The starting design was a 120-residue nanobody (VHH) modelled against the N-terminal domain of a Dyadobacter resolvase.

Target: MFIGYLPYGAEDIFLEKLQMAGCHQIIKESEAGSNAGLMRLIDSLNEGDVLILCHSSHAGTELDFLNVLIRVGCKCAHFVSIDQDLDTLRDTTFHCAEASH

Starting design: QVQLVESGGGMVQPGGSLRLSCAASGFTFSSVADSWVRRAPGKGPEWVSTILVDSGETDYADSVKGRFTISRDNAKNTLYLQMNSLKPEDTALYYCAKYTSFRGTYRLYWGQGTQVTVSS

A model of the two together, with the target as the first chain:
């Protein structure tokens, strides 16, 4: 499933970008200065889901963004950032550290 | 090939301490950020801590703040986790993760984990 995320107060152009990317759902942050909605979205991801942002800054600070990548990887899900041409589907294989034998 | 090997796990009583290490081999690039992730019995992976390589900025999950300290040796590209005041809830398989960047593309590497068991 393709799931888009927007920070609080994001401009309409970013909503349009996520719609053009084919997101089945788009989640908007409800509180200024918070990414709690993003964290809840990531906790709900299933294996093979794709989290889509327009830009890494929509996740918060650089540290927030890198933590998002780790947490999405922990779900065996994928991450795409449209404006940064970043796509874990093409270049990175996440291996969940489960006992999968 | 790139390999990450965690060490330093073991059995310890509540209130005890352990220091985990993550050694990297086959890396031709420095990481950009390093993290610890843990998986408790019957649970999914939980993020523990991240350190940015260039700035040294750190962040921690609320459940470990004040008890755990992430650090690294930049010369050796080695990651550490000092764990103090350990609780039974900290029992888990602990993995290191290293995030690298190369030619505008990034990759995330995972280790195989080291077991930490906190029990009386």
């Amino acid at each position: 499933m393709f799931i888009g995320y927007l920070p609080y107060g994001a401009e309409d152009i970013f909503l349009e970008k996520l719609q053009m990317a084919g997101c089945h759902q788009i989640i908007k942050e409800s509180e200024a200065g918070s990414n709690a909605g993003l964290m809840r979205l990531i906790d709900s991801l299933n294996e093979g889901d794709v989290l889509i942002l327009c830009h890494s800054s929509h996740a918060g600070t650089e540290l927030d963004f890198l933590n998002v990548l780790i947490r999405v990887g922990c779900k065996c899900a994928h991450f795409v950032s449209i404006d940064q041409d970043l796509d874990t589907l093409r270049d990175t294989t996440f291996h969940c550290a489960e006992a999968s034998h | 090939q790139v390999q990450l090997v965690e060490s330093g796990g073991g059995m310890v009583q509540p209130g005890g301490s352990l220091r985990l290490s993550c050694a990297a081999s086959g890396f031709t690039f420095s990481s950009v950020a390093d993290s610890w992730v843990r998986r408790a019995p019957g649970k999914g992976p939980e993020w523990v801590s991240t350190i940015l390589v260039d700035s040294g900025e750190t962040d921690y999950a609320d459940s470990v703040k004040g008890r755990f300290t992430i650090s690294r040796d930049n010369a050796k590209n080695t990651l550490y986790l000092q764990m103090n005041s350990l609780k039974p809830e900290d029992t888990a398989l602990y993995y290191c993760a290293k995030y690298t960047s190369f030619r505008g593309t990034y990759r995330l590497y995972w280790g195989q984990g080291t077991q930490v068991t906190v029990s009386s």

Numbering runs sequentially along each chain and follows no antibody scheme. All structures and outcomes here were computed, so they are plausible predictions that no measurement has verified.

The nanobody lay along a largely hydrophobic target helix. In CDR2, T50, L52, E57 and D59 gathered around target L63, and T50 hydrogen-bonded to target N67. In CDR1, A33 met target L66 and S35 met target I70. The framework placed W47 against target N67 and R71, V37 and P45 against target C74, and Y95 against target A97, while R39 formed a salt bridge with target E98. CDR3 reached from the helix to a neighbouring strand and loop: Y99 contacted target L66 and L69, T105 target D91, Y106 target L69 and L86, and L108 target I70 and F94. Each round changed the nanobody and was compared with the working design, the best variant up to that point.

Round 1 tried T58W, and predicted binding was essentially unchanged. This CDR2 threonine had only grazed target L63. The variant could not be placed reliably, leaving the tryptophan's contacts unknown, and the starting design was kept.

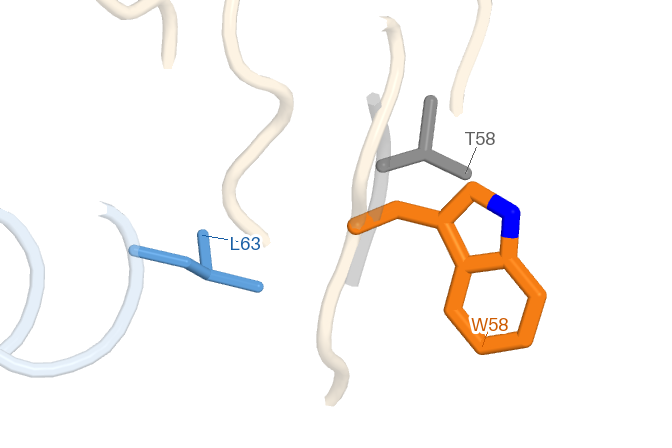
Binder change T58W near target L63, with the old side chain in gray, the new one in orange and the target in blue. Only one of the repeated predictions is pictured each time, with dashes for its possible hydrogen bonds; the discussion ignores those that don't recur across predictions.

Round 2 tried L52W/E57H/Y99N, and the modelled interaction got weaker. L52 and E57 had rested against target L63, and Y99 against target L66 and L69. A small polar asparagine may cover those leucines poorly, but the new geometry was uncertain and any of the changes could have been responsible. None was kept.

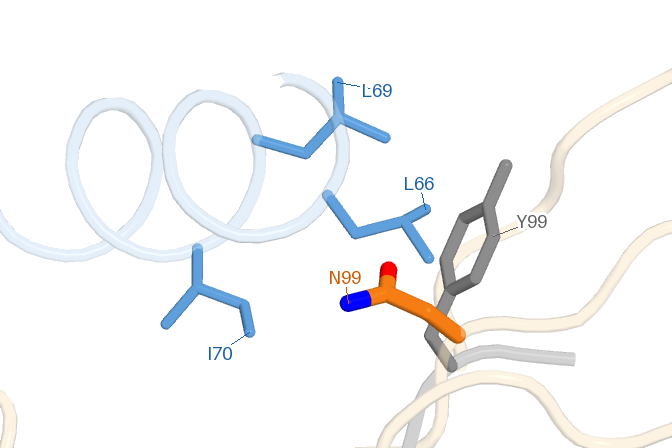
Binder change Y99N with target L66, L69 and I70.

Round 3 tried L108D, and the predicted effect was positive. The CDR3 leucine had lain against target I70 and F94. Aspartate kept the F94 contact and reached target H95, hydrogen-bonding to its backbone and side chain. The nanobody also shifted, bringing V32 onto target L66 and P45 onto target A97 and E98. The polar bonds and new seating probably outweighed the lost contact with the helix. This variant became the working design.

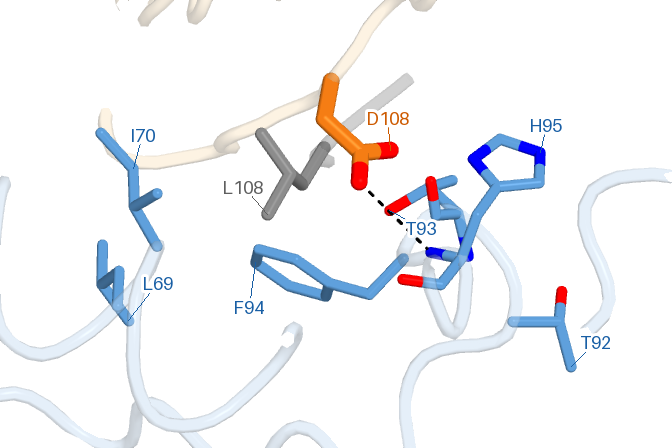
Binder change L108D with target L69, I70, T92, T93, F94 and H95.

In round 4, Y99F/Y106W reduced predicted binding. In the shifted CDR3, Y99 had touched target I70, while Y106 sat among target F65, L66, L69, L86 and F94 and made a backbone hydrogen bond to target T93. Tryptophan may be too bulky for that site, though no dependable structure emerged and the loss of the hydroxyl at 99 could also have mattered. Both changes were dropped.

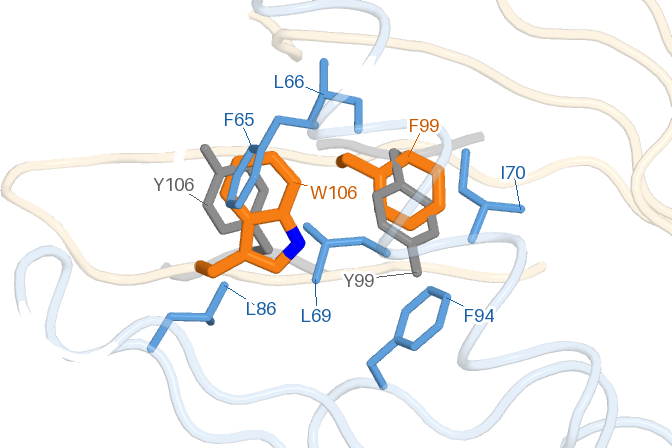
Binder changes Y106W and Y99F among target F65, L66, L69, I70, L86 and F94.

With V32F/D108T in round 5, the modelled interaction became much weaker. The pair replaced the CDR1 valine on target L66 and the aspartate bonded to target H95. Crowding by phenylalanine and loss of the carboxylate are both reasonable explanations, but the model was too uncertain to distinguish them. The working design stood.

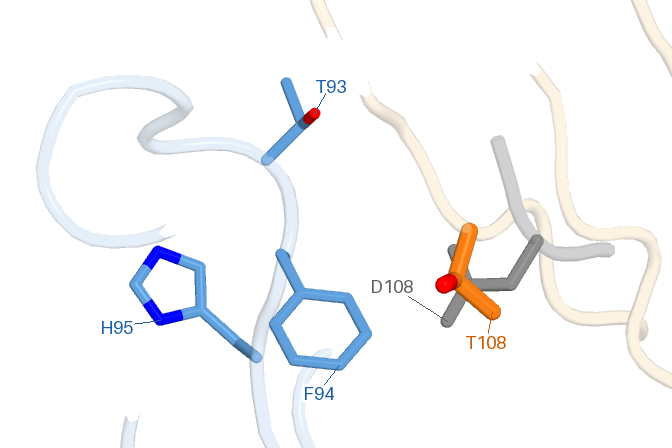
Binder change D108T beside target T93, F94 and H95.

Round 6 combined D59N/Y106W/D108K, with a strongly negative predicted effect. D59 had contacted target L63 and hydrogen-bonded to target N67, Y106 had occupied the hydrophobic patch, and D108 had held target H95. Altering all these sites, with a charge reversal at 108, left no trustworthy placement from which to assign blame. The set was discarded.

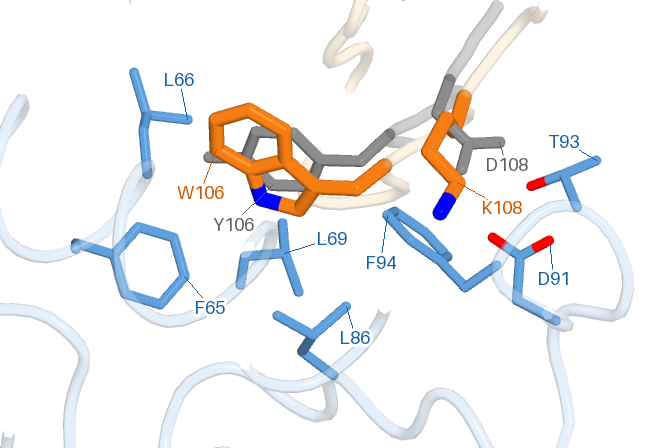
Binder changes Y106W and D108K with target F65, L66, L69, L86, D91, T93 and F94.

Round 7 combined Y99L/R107S, and predicted binding improved. Where tyrosine had reached only target I70, L99 fitted against target L66, L69 and I70. Position 107 merely brushed target T93 before and after. Binder W110 gained target C74, while P45 lost target A97 and E98 and Y106 lost target F94. A branched aliphatic side chain meshing with similar ones on the helix is a likely explanation, although removing the arginine may have contributed. Both changes were carried forward.

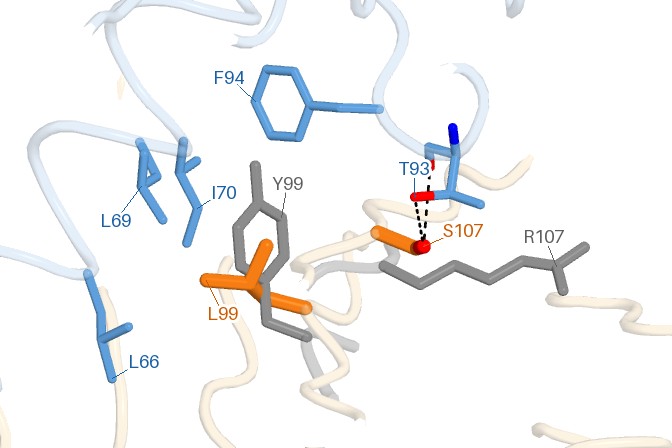
Binder changes Y99L and R107S with target L66, L69, I70, T93 and F94.

In round 8, L99Y/S107E/D108L greatly reduced predicted binding. Tyrosine at 99 retained target L69 and I70 but lost L66. Leucine at 108 returned to target I70 and F94 without the hydrogen bonds to target H95, and E107 made only marginal contact with target T92. Undoing the earlier changes at 99 and 108 probably accounted for some of the loss, and the variant was set aside.

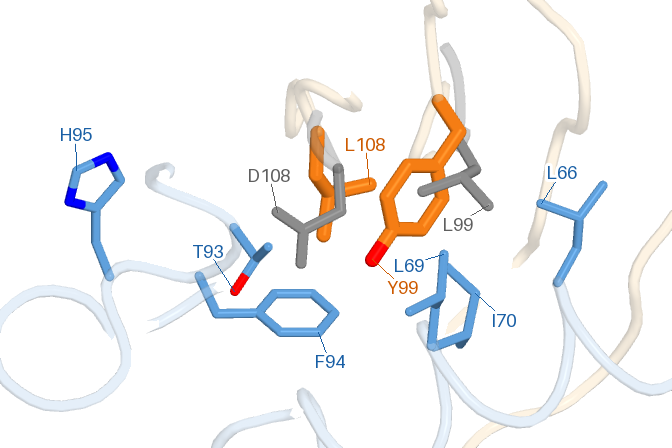
Binder changes L99Y and D108L with target L66, L69, I70, T93, F94 and H95.

Round 9 applied T58W to the current working design, and the predicted effect was neutral. Tryptophan, like threonine, only skimmed target L63, so the extra bulk seemed to add little at this peripheral position. Binder E57 and D59 lost their contacts with that leucine at no evident net cost. The change was not adopted.

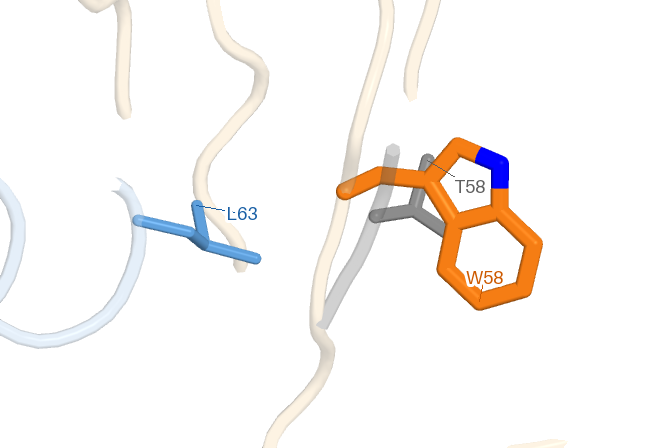
Binder change T58W next to target L63.

Round 10 paired L52F/G104I, and the modelled interaction weakened sharply. L52 in CDR2 had nestled against target L63 and L66, whereas G104 in CDR3 had hardly reached target L86. A rigid ring might crowd the helix, and isoleucine might forbid a loop shape that glycine allows. Neither idea could be checked without a reliable structure, and neither change was kept.

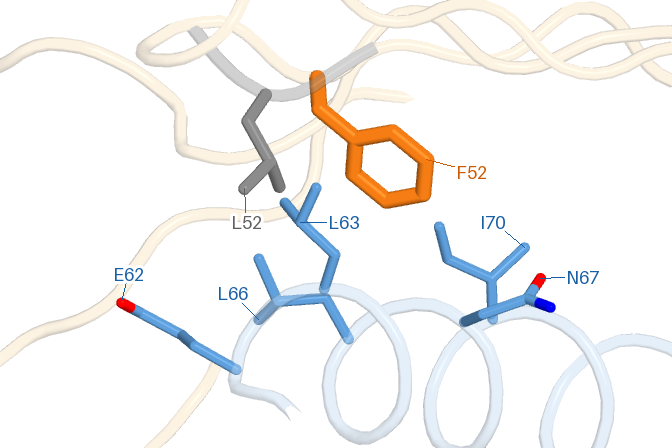
Binder change L52F with target E62, L63, L66, N67 and I70.

Round 11 tried T58W/S107H/D108L, and the modelled interaction got stronger. W58 stayed at the fringe of target L63. Unlike the loosely engaged serine, H107 leaned on target D91 and hydrogen-bonded to it. L108 gave up the aspartate's bonds to target H95, but lay against target I70 and F94 and made backbone hydrogen bonds to target D91 and T93. Binder Y109 gained target T93 and W110 gained target C96. E57 and D59 left target L63, and D59 no longer sat near the like charge of target D64.

D108L had also been part of round 8, so its value appeared to depend on its neighbours. Here the loop seemed to achieve hydrophobic contact and hydrogen bonding together. All three changes entered the working design.

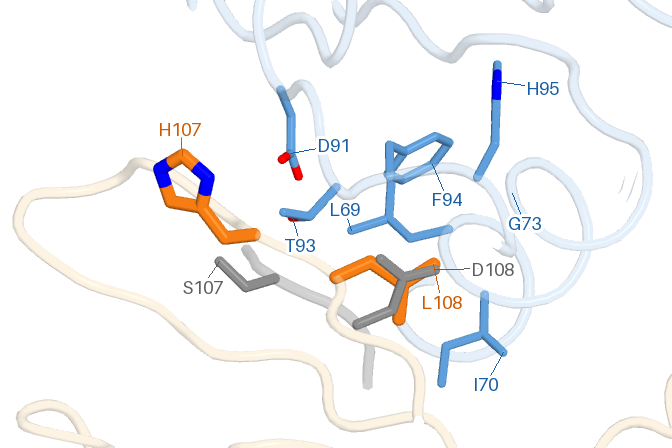
Binder changes D108L and S107H with target L69, I70, G73, D91, T93, F94 and H95.

For V32S/L99Y/H107E in round 12, the predicted effect was strongly negative. V32 had covered target L66, L99 target L66, L69 and I70, and H107 had bonded to target D91. The new contacts could not be established, but poorer coverage of the helix and repulsion between glutamate and target D91 are both plausible. The set was rejected.

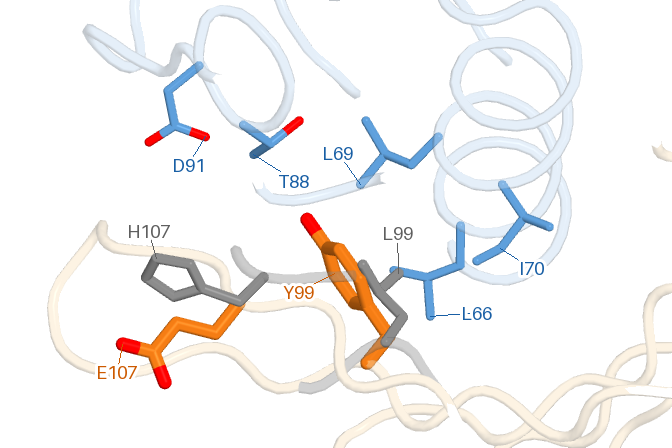
Binder changes L99Y and H107E with target L66, L69, I70, T88 and D91.

Round 13 tried H107N, which left predicted binding about the same. Asparagine reproduced both the contact and the hydrogen bond with target D91, suggesting that a polar partner mattered more here than the histidine ring itself. The working design retained H107.

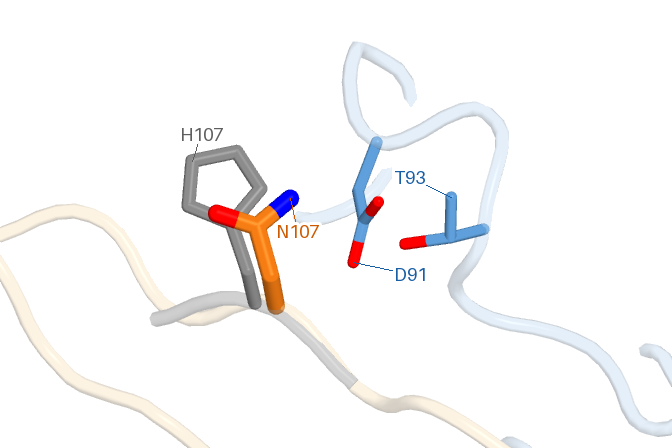
Binder change H107N beside target D91 and T93.

Round 14 brought together D59P/L108V/Y109V, and predicted binding was greatly reduced. D59 had been only loosely in touch with target N67, while L108 had engaged both the helix and the target loop, and Y109 had rested on target T93. Proline could distort the CDR2 backbone, and the shorter valine at 108 might fall short of target I70. With the placement unresolved, these remained guesses, and the changes were dropped.

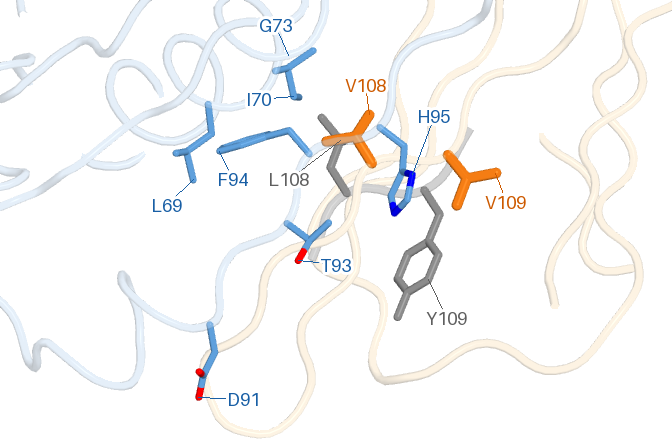
Binder changes L108V and Y109V with target L69, I70, G73, D91, T93, F94 and H95.

In round 15, T50V/L108F made the modelled interaction much weaker. Valine, lacking threonine's hydroxyl, lost the hydrogen bond to target N67 and only grazed target L63 and I70. F108 spread over target I70, G73, C74 and F94 but lost the backbone bonds to target D91 and T93, and binder V32 came off target L66. Broader hydrophobic contact apparently could not make up for these losses. The working design stayed as it was.

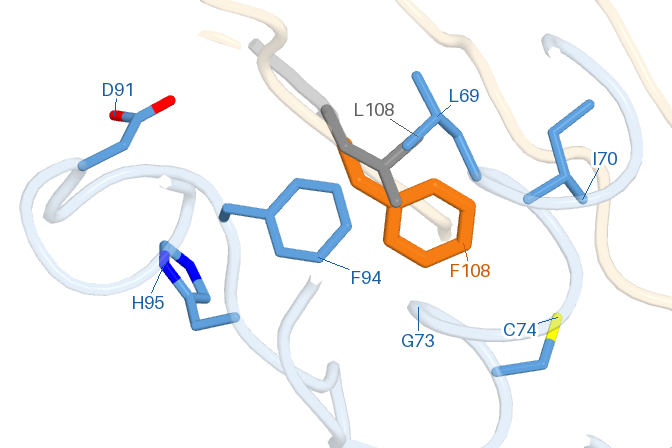
Binder change L108F with target L69, I70, G73, C74, D91, F94 and H95.

Round 16 tried T50Q/G104E/H107A, and the predicted effect was negative. Q50 kept a hydrogen bond to target N67, lay against target L63 and N67 and bonded to their backbone, while E57 regained target L63. However, E104 found no stable partner, and A107 exchanged the bond to target D91 for simple contact with target T93. Binder W47 also lost its bond to target N67, Y106 lost target L66 and Y109 lost target T93. The scattered losses seemingly outweighed the local gains in CDR2, and nothing was carried forward.

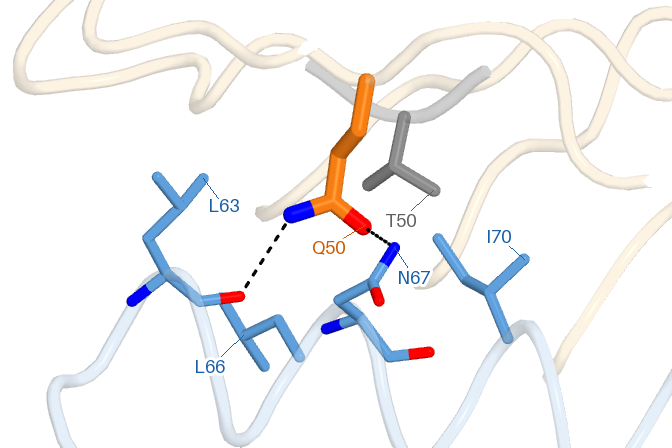
Binder change T50Q with target L63, L66, N67 and I70.

With L99F/Y106N/H107E in round 17, predicted binding fell steeply. F99 held target L66 and L69 but swapped I70 for L86. N106 kept only target L86, giving up the tyrosine's contacts with target F65, L66 and L69, and E107 did not retain the bond to target D91. Although T50 and D59 gained target L63, V32 lost target L66, W47 its bond to target N67 and W110 target C74. Uncovering the hydrophobic patch probably contributed, but was not tested alone. The variant was discarded.

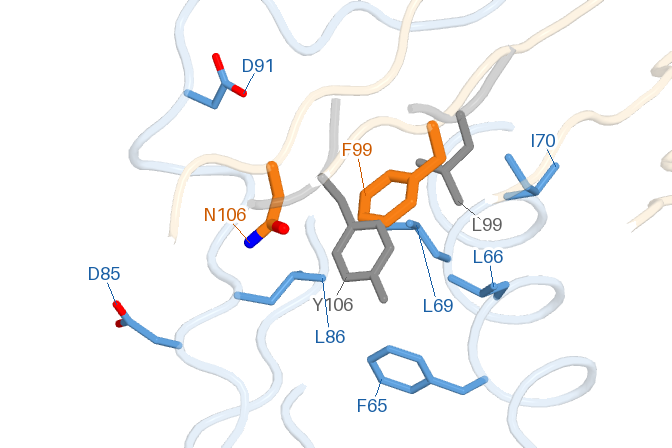
Binder changes Y106N and L99F with target F65, L66, L69, I70, D85, L86 and D91.

Round 18 tried V32Y/S35L/H107R, with a large negative predicted effect. The compact CDR1 residues V32 and S35 had sat against target L66 and I70 respectively, and H107 against target D91. Every replacement was larger, so crowding is possible, though the model offered no credible arrangement to confirm it. None was retained.

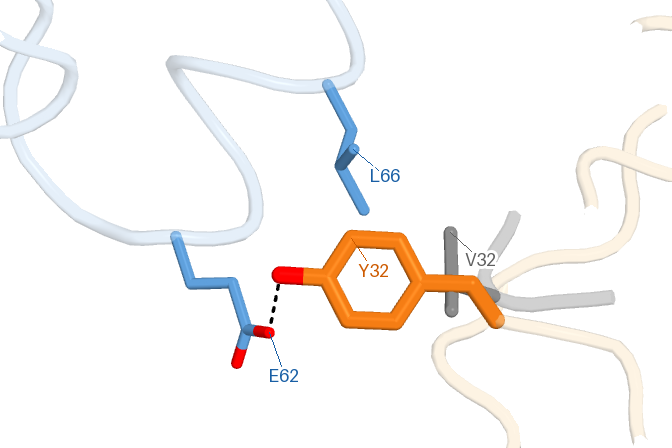
Binder change V32Y near target E62 and L66.

Round 19 tried V32I/H107S/Y109N, and predicted binding improved. I32 preserved the contact with target L66. S107 traded histidine's hold on target D91 for contact and a hydrogen bond with target T93, while N109 only skirted target T93 and H95. Binder L108 now formed backbone-to-backbone hydrogen bonds with target T93 and H95, T105 gained target D91, and Y106 lost target L66. Smaller side chains flanking L108 may have let the two backbones pair, though no single change could be credited. All three were kept.

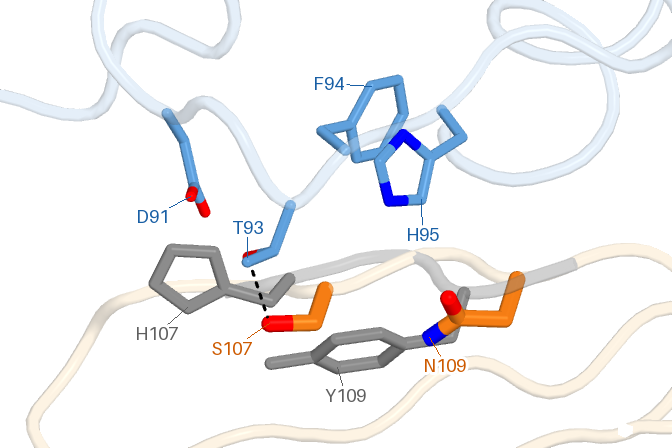
Binder changes H107S and Y109N with target D91, T93, F94 and H95.

The round 19 variant ranked best overall. It differed from the start by V32I/T58W/Y99L/R107S/Y109N, its interface was modelled with confidence, and its predicted binding was greatly improved.

Final design: QVQLVESGGGMVQPGGSLRLSCAASGFTFSSIADSWVRRAPGKGPEWVSTILVDSGEWDYADSVKGRFTISRDNAKNTLYLQMNSLKPEDTALYYCAKLTSFRGTYSLNWGQGTQVTVSS

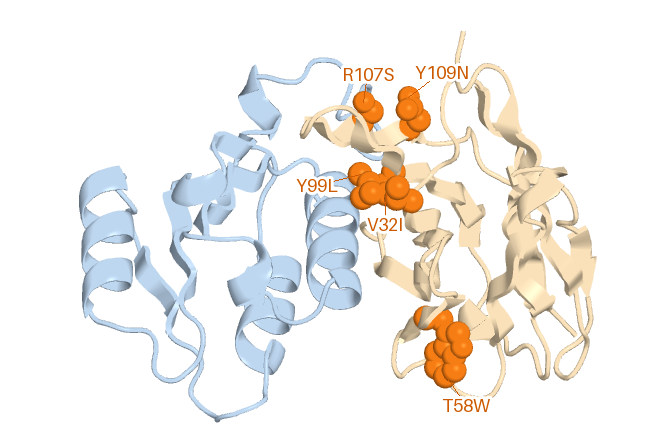
The whole final complex, with the target in pale blue, the binder in pale orange and side chains that differ from the start as orange spheres.

Taken together, the predictions favored moderately sized aliphatic side chains along the target helix: binder I32 and A33 on target L66, L52 on target E62, L63 and L66, and L99 on target L66, L69 and I70. They favored tyrosine at 106 over the patch formed by target F65, L69 and L86. Around this core, binder S35 met target I70, T50 and W47 hydrogen-bonded to target N67, and R39 paired with target E98. Framework V37, P45 and W110 surrounded target C74, with W110 also bonding to the backbone of target H95.

Along the target loop from D91 to H95, the predictions favored hydrogen bonds from CDR3. Aspartate at binder 108 supplied them in one setting, but the best arrangement used leucine, with its side chain on target I70, G73 and F94 and its backbone paired with target T93 and H95. Serine, histidine or asparagine suited binder 107, and the choice of threonine or tryptophan at 58 mattered little.

The predictions disfavored variants with aromatic residues at binder 32, 52 or 99, replacements for G104 or Y106, glutamate at 107, or threonine, lysine, valine or phenylalanine at 108. Those cautions came from combined changes, so each is tentative for any one position.